Student: The target is a Shewanella protein annotated "prokaryotic membrane lipoprotein lipid attachment site", possibly one domain of it: MMNINNFLSFTVLIATITACSPQTPEWVLYGNINGLNRQEWSGATNEQQLGTAAYWLLSFERKGWLDDPRLIKNDNFKPTAATLRNCINDYLSFSDEETNAIVDKCVQINRWSHLSK

The starting design is a 93-residue minibinder: SEKLERLKAELTELAKFFKARHKRALAELAAAEGSSEEEQEALRQNLVDIKDAFGEKIKEIIARGESEDDAKQLADAVVALFKDGGLEEMFSQ

Predicted complex (target, then binder):
């Protein structure tokens, strides 16, 4: 049987874990954290595409590939993700490349990373 | 050289991308009929901005040529894209 001290320790641990959870905006959560390939992207809603673009930007930031991290901060995040989504759709209209390659090109053409090729 | 051919391929891809981006921006302006004059003017300015951005990217690629001969060949490739790639129509609007 769990005594009062063990119960309190368990309760604090649960609260601590919850308080340390990532602060991912709700609009991002509609996206796929693992990305979407061409077929999945074409069948995705605008909201799913936008959230997925946001996850790609977060991945680039985690890898140190964004020159200006403010691109994904606060009120800049959603507009930046929308720009990436639009760029991907523009590339898809003429290119047979997969979305991973297109994302890299979009980051380069928008000058978001000097390290992207 | 292999670098020159890669830069020419990059120019061709860039032209296709900006053509697609321009087509989408035109559609956005057309769909904004009935919106505020301020929104319509911003969309018209976006068309100008797209053309300017394309010009700047062309200059960047040409500047990456390793010799004056390379830069000239890249400039000739741009002219060919205007004649054969349909870019004339983009800049005539």
């Amino acid at each position: 049987m769990m005594n009062i001290n063990n119960f309190l320790s368990f309760t604090v641990l649960i609260a601590t874990i919850t308080a340390c959870s990532p602060q991912t905006p709700e609009w991002v959560l509609y996206g796929n954290i693992n990305g979407l390939n061409r077929q999945e992207w074409s069948g995705a809603t605008n909201e799913q595409q936008l959230g997925t673009a946001a996850y790609w930007l977060l991945s680039f930031e985690r890898k140190g590939w964004l020159d200006d991290p403010r691109l994904i901060k606060n009120d800049n995040f959603k507009p930046t993700a929308a720009t990436l989504r639009n760029c991907i759709n523009d590339y898809l209209s003429f290119s047979d490349e997969e979305t991973n390659a297109i994302v890299d090109k979009c980051v380069q053409i928008n000058r978001w990373s000097h390290l992207s090729k | 050289s292999e670098k020159l051919e890669r830069l020419k391929a990059e120019l061709t891809e860039l032209a296709k991308f900006f053509k697609a981006r321009h087509k989408r921006a035109l559609a956005e302006l057309a769909a904004a009929e009935g919106s505020s004059e301020e929104e319509q003017e911003a969309l018209r300015q976006n068309l100008v901005d797209i053309k300017d951005a394309f010009g700047e990217k062309i200059k960047e690629i040409i500047a990456r040529g390793e010799s004056e001969d390379d830069a000239k060949q890249l400039a000739d490739a741009v002219v060919a894209l205007f004649k054969d790639g349909g870019l004339e129509e983009m800049f005539s609007q």

Where do they meet?

Tutor: At a mostly helical site. On binder helix 1, Phe17 nestles among the target's Cys87, Asp90, Tyr91, Phe94 and Ile109. Binder Glu13 and Arg24 form salt bridges with target Lys105 and Asp90, respectively, while binder Lys16 rests on target Phe94, and Ala20 on Asp90. From helix 2, Lys57 hydrogen-bonds to the backbone of target Ile109, and Glu60 pairs with target Arg111. None of these binders has been made or tested; all structures and outcomes are predictions.

Student: With serine in place of Ala20 and aspartate in place of Glu60, is the binder a weaker or stronger partner?

Tutor: Far weaker, the prediction suggests, with no reliable binding position. Serine puts a hydroxyl where a methyl meets target Asp90, and the shorter aspartate may struggle to reach target Arg111. Either could be responsible.

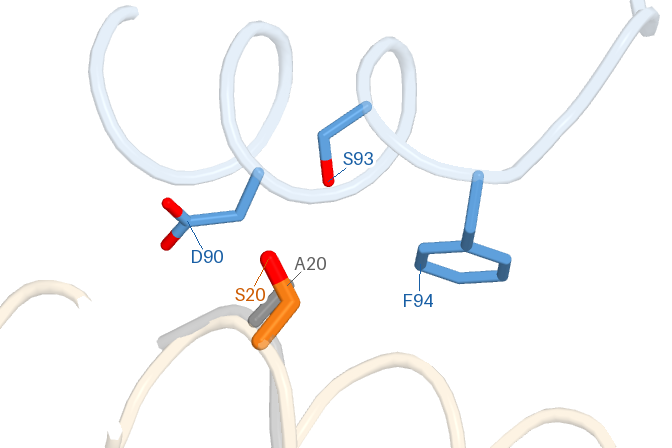
Serine (orange) in place of Ala20 (gray), overlaid on the earlier pose beside target Asp90, Ser93 and Phe94 (blue). Here and below, any dashes link polar atoms that lie close in one sampled model; some don't hold up in repeat predictions, and the text doesn't count them.

Student: Should phenylalanine in place of Leu14, with methionine in place of Ala20, be considered a downgrade?

Tutor: Yes, a large predicted downgrade, and the docking becomes uncertain. Leu14 has no lasting target contact, but Ala20 lies against target Asp90, where methionine may be too bulky.

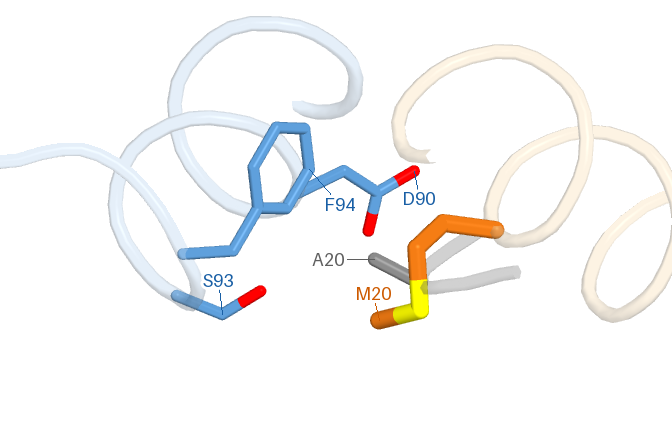
Methionine in place of Ala20, near target Asp90, Ser93 and Phe94.

Student: Are lysine in place of Glu13 and arginine in place of Glu56 likely to harm binding?

Tutor: Yes, severe harm is predicted, with no convincing complex. Glu56 makes no regular contact, whereas Glu13 leans on target Tyr91 and pairs with Lys105. Reversing its charge plausibly turns that attraction into repulsion, despite target Glu97 nearby.

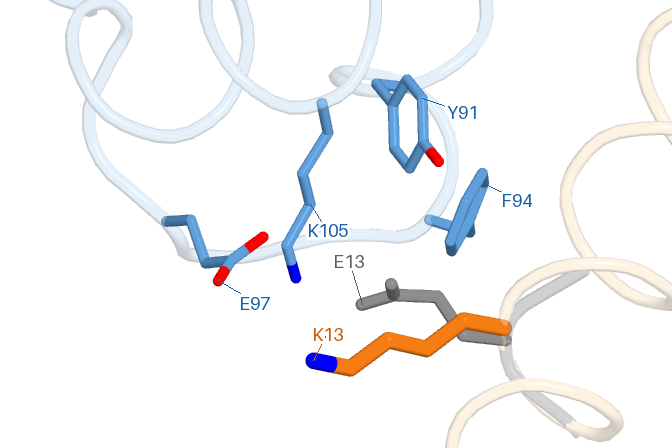
Lysine in place of Glu13, overlaid on the earlier pose near target Tyr91, Glu97 and Lys105.

Student: Take aspartate in place of Glu13, lysine in place of Glu56 and tyrosine in place of Glu60. Weaker or stronger?

Tutor: Much weaker, as modelled, and its placement is unclear. Two salt bridges may suffer: aspartate has less reach toward target Lys105, and tyrosine offers target Arg111 no negative charge.

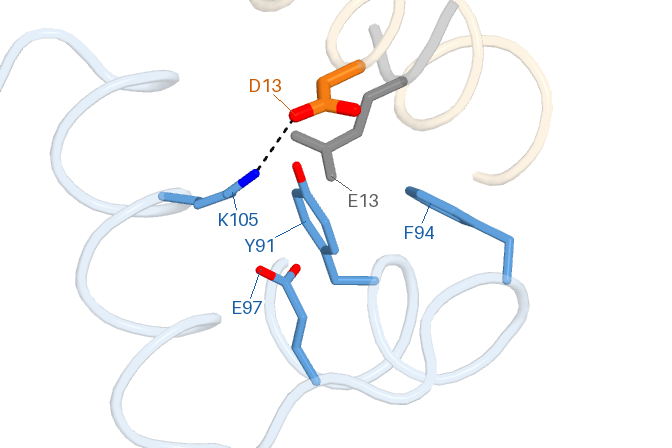
Aspartate in place of Glu13, near target Tyr91, Glu97 and Lys105.

Student: Is a candidate with lysine in place of Arg24, tyrosine in place of Glu56 and aspartate in place of Glu60 a downgrade?

Tutor: Yes, a steep one in the prediction, which settles on no bound arrangement. The charges facing target Asp90 and Arg111 are preserved, so shape and length may matter, though the tyrosine could contribute.

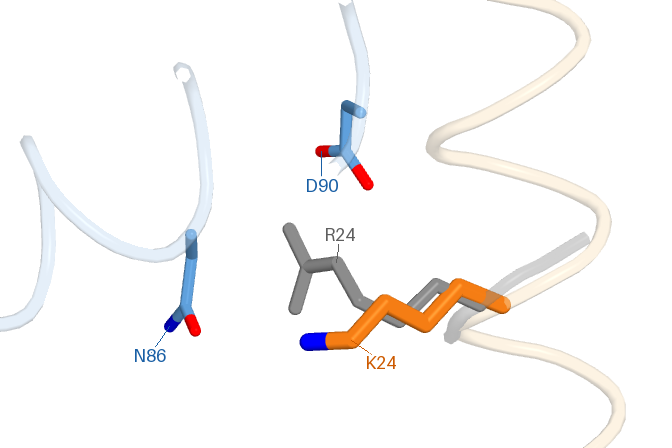
Lysine in place of Arg24, overlaid on the earlier pose beside target Asn86 and Asp90.

Student: Is leucine in place of Lys16 likely to be harmful?

Tutor: No, it is predicted to help, and this candidate becomes the current lead. Both side chains lie against target Phe94. Leucine probably suits the aromatic ring better because it offers a hydrophobic surface without a charge that needs water.

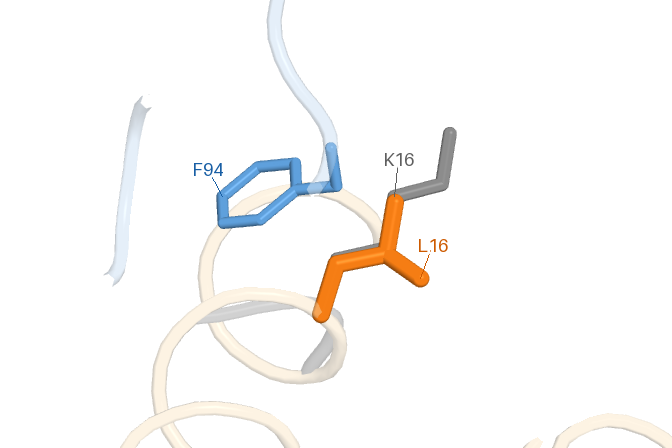
Leucine in place of Lys16, beside target Phe94.

Student: Does that lead get weaker or stronger with aspartate in place of Leu16, lysine in place of Arg24 and glutamine in place of Glu56?

Tutor: Far weaker, by prediction, with no dependable docking. Aspartate would put charge against target Phe94, and lysine may fit target Asn86 and Asp90 less well. Glu56 only grazes target Arg111 in the current lead.

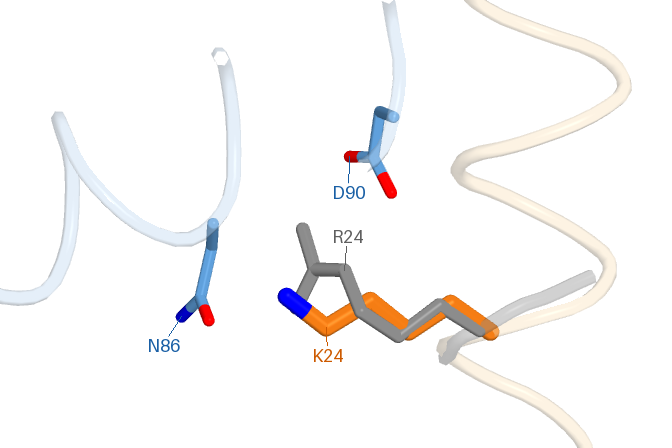
Lysine in place of Arg24, superimposed on the earlier pose near target Asn86 and Asp90.

Student: Would glutamine in place of Glu10, aspartate in place of Glu13 and methionine in place of Ala20 count as a downgrade?

Tutor: Yes, a large computed downgrade, leaving the binding position unresolved. Glu10 merely brushes target Lys117, so I suspect the shortened reach to target Lys105 or crowding at Asp90, though neither is isolated.

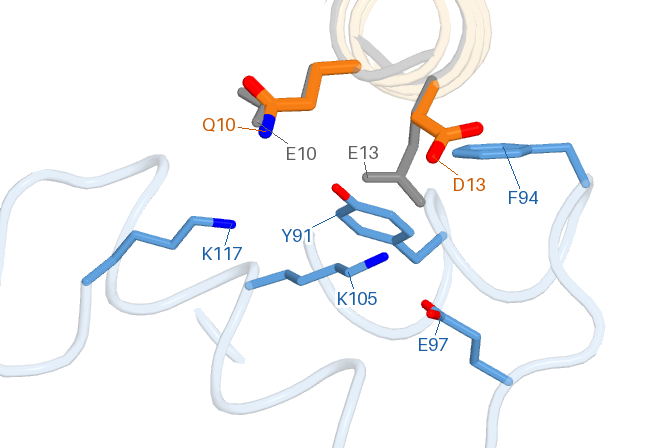
Aspartate in place of Glu13 and glutamine in place of Glu10, overlaid on the earlier pose near target Tyr91, Lys105 and Lys117.

Student: Are tyrosine in place of Lys57 and histidine in place of Ala77 likely to hurt?

Tutor: No, they are expected to help, and both join Leu16 in the current lead. Tyrosine keeps lysine's packing and backbone hydrogen bond with target Ile109. It also lies against target Arg111, where lysine brings a like charge. That may explain the gain, although His77, off the interface on helix 3, could share the credit.

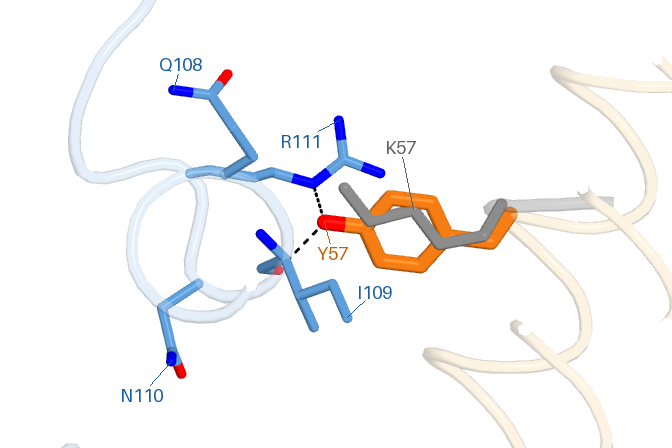
Tyrosine in place of Lys57, near target Ile109 and Arg111.

Student: What about glycine in place of Ala27, proline in place of Gly55 and glutamine in place of Tyr57: weaker or stronger?

Tutor: Weaker, it appears from the prediction. Glutamine loses the hydrogen bond and only skims target Ile109 and Arg111. The other positions lack regular target contact, but glycine and proline can destabilize helices.

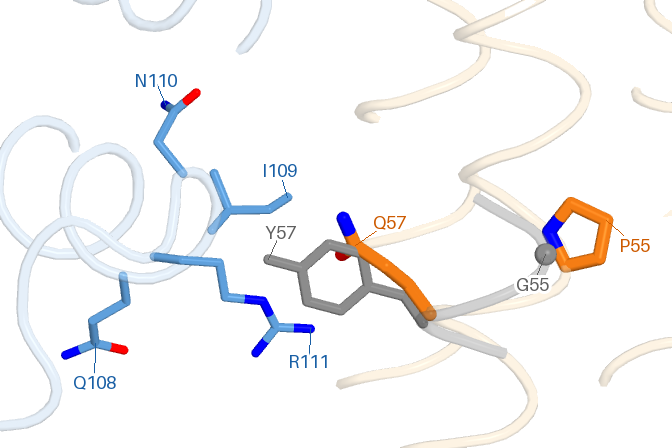
Glutamine in place of Tyr57 and proline in place of Gly55, with target Ile109 and Arg111.

Student: Should lysine in place of Arg24, alone, be considered a downgrade?

Tutor: Yes, a major one, as computed. Lysine keeps the salt bridge to target Asp90 but loses arginine's packing against Asn86 and Asp90. Binder Glu13 and Ala20 also lose packing against target Lys105 and Asp90, respectively. A new hydrogen bond from Glu13 to target Tyr91 and a salt bridge from binder Arg21 to Asp90 do not compensate. Arginine's broad, flat tip seems to help seat the helix.

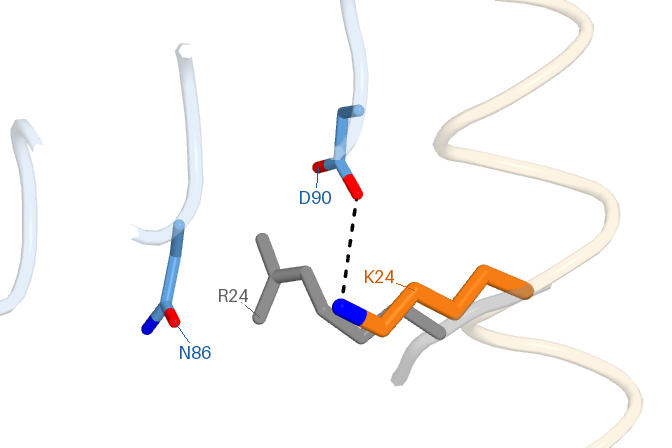
Lysine in place of Arg24, beside target Asn86 and Asp90.

Student: Is methionine in place of Glu60 likely to harm binding?

Tutor: Yes, harm is predicted. Methionine rests against target Arg111 but cannot form glutamate's salt bridge, suggesting that charge pairing is worth more here than nonpolar contact.

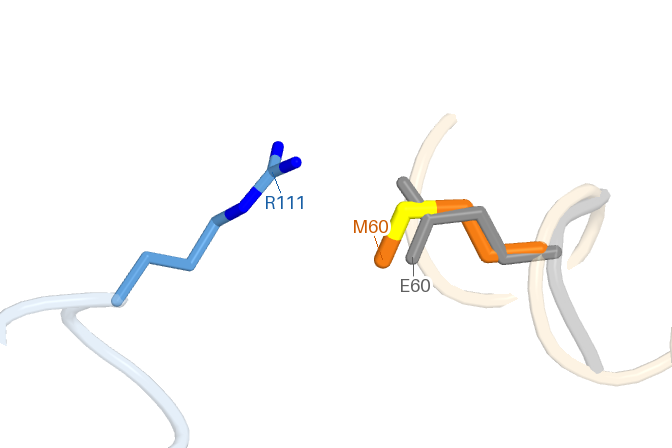
Methionine in place of Glu60, beside target Arg111.

Student: Do proline in place of Glu68 and glutamate in place of Lys72 make a weaker or stronger partner?

Tutor: Apparently neither, in the prediction, so the current lead stays. Both sit on helix 3, without sustained target contact before or after.

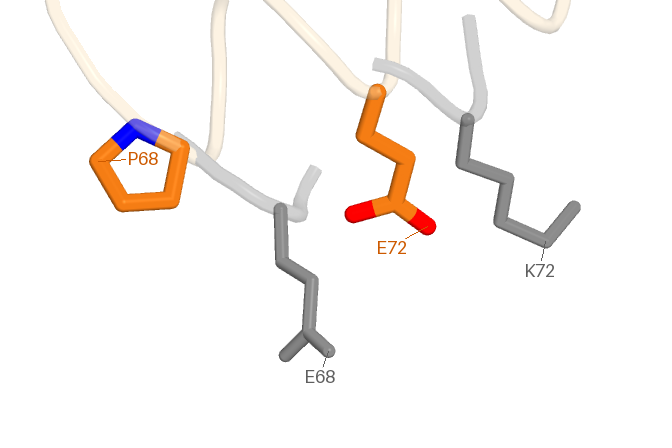
Proline in place of Glu68 and glutamate in place of Lys72, with no target residue close enough to draw.

Student: Is it a downgrade to put glycine in place of Ala20, histidine in place of Arg21 and asparagine in place of Arg24?

Tutor: Yes, a large predicted one, with no trustworthy placement. All three original residues meet target Asp90, Arg21 only faintly. The substitutions remove positive charge and packing surface there, and glycine may loosen the helix.

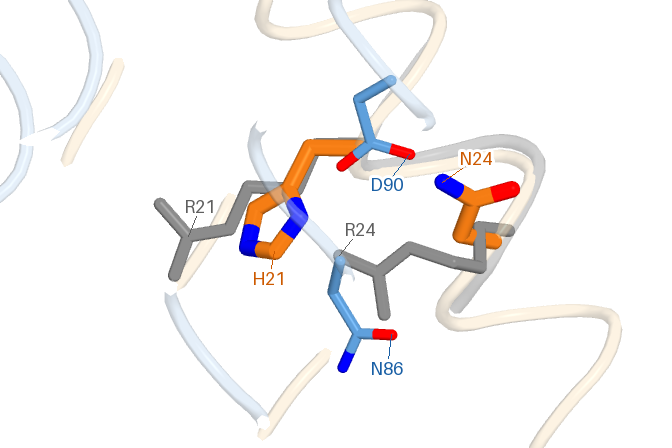
Histidine in place of Arg21 and asparagine in place of Arg24, overlaid on the earlier pose near target Asn86 and Asp90.

Student: Are valine in place of Gly55, glycine in place of Ala75 and tyrosine in place of Gly85 likely to be harmful?

Tutor: No, beneficial as modelled, and all three enter the current lead. None engages the target steadily before or after, so contacts do not explain the gain. An effect on the binder's own fold is possible.

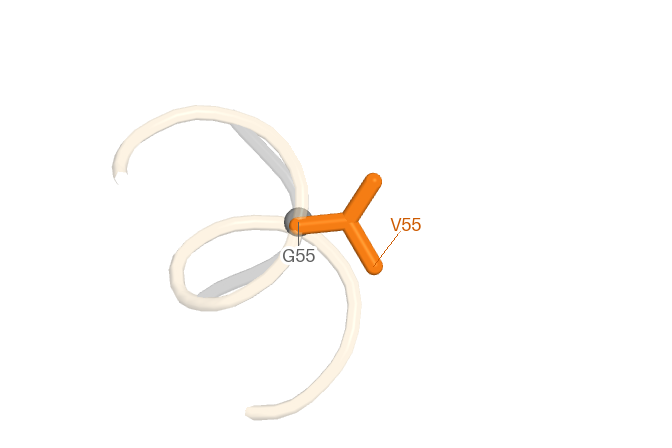
Valine in place of Gly55, with no target residue near enough to show.

Student: With phenylalanine in place of Leu16, is the partner weaker or stronger?

Tutor: Weaker, the prediction indicates. Both residues press against target Phe94, so contacts alone do not tell us why. Perhaps the larger, rigid ring fits less comfortably.

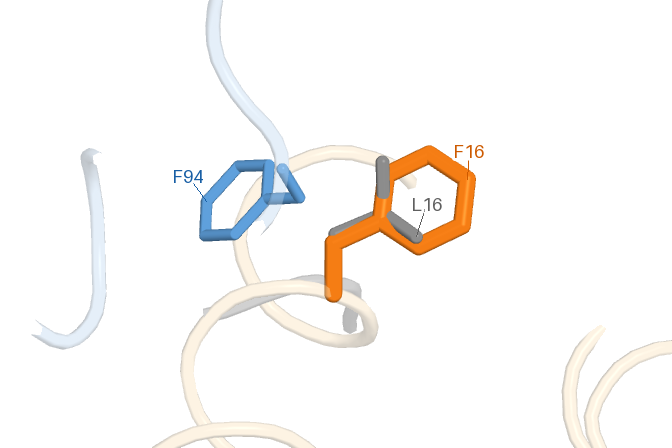
Phenylalanine in place of Leu16, beside target Phe94.

Student: Should glutamate in place of Lys72, by itself, be considered a downgrade?

Tutor: No, essentially a lateral move in predicted binding, and it is not kept. Neither residue holds a target contact, which probably explains why reversing the charge matters so little.

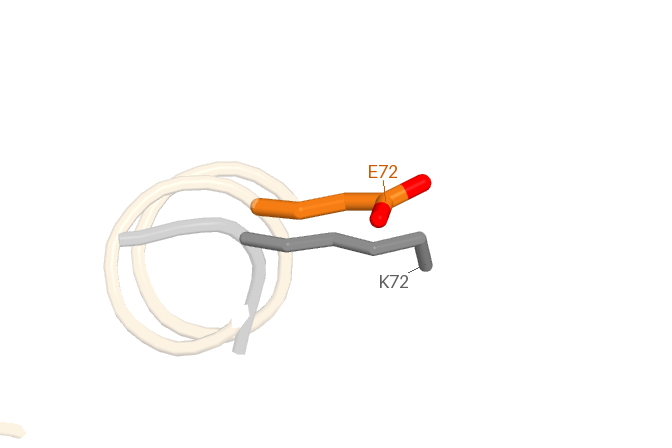
Glutamate in place of Lys72, with no target residue within drawing range.

Student: Which candidate is best overall?

Tutor: The one carrying Leu16, Val55, Tyr57, Gly75, His77 and Tyr85. It is predicted to bind far better than the start, with a confidently modelled interface: SEKLERLKAELTELALFFKARHKRALAELAAAEGSSEEEQEALRQNLVDIKDAFVEYIKEIIARGESEDDAKQLGDHVVALFKDYGLEEMFSQ

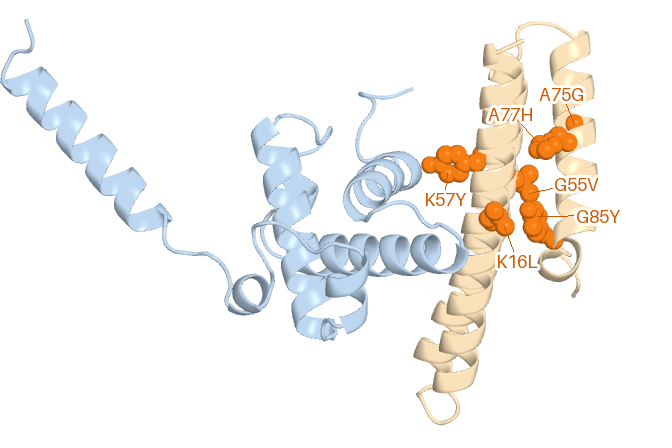
The final complex, with the target pale blue, the binder pale orange and side chains that differ from the start as orange spheres.

Student: So what does this target want from a binder?

Tutor: The predictions favor a hydrophobic center bordered by salt bridges. On helix 1, that means leucine at 16 against target Phe94, rather than lysine or phenylalanine, beside the broadly packed Phe17, which no candidate varies. Position 24 favors arginine against target Asn86 and Asp90; even lysine falls far short. Glutamate at 13 for target Lys105 and a small alanine at 20 look worth keeping, though that evidence comes from combined substitutions.

On helix 2, they favor glutamate at 60 to pair with target Arg111 and, again judging from combined substitutions, tyrosine at 57 against target Ile109 and Arg111. They suggest avoiding shortened or neutralized salt-bridge partners, bulk at 20, and the assumption that keeping a charge keeps the fit.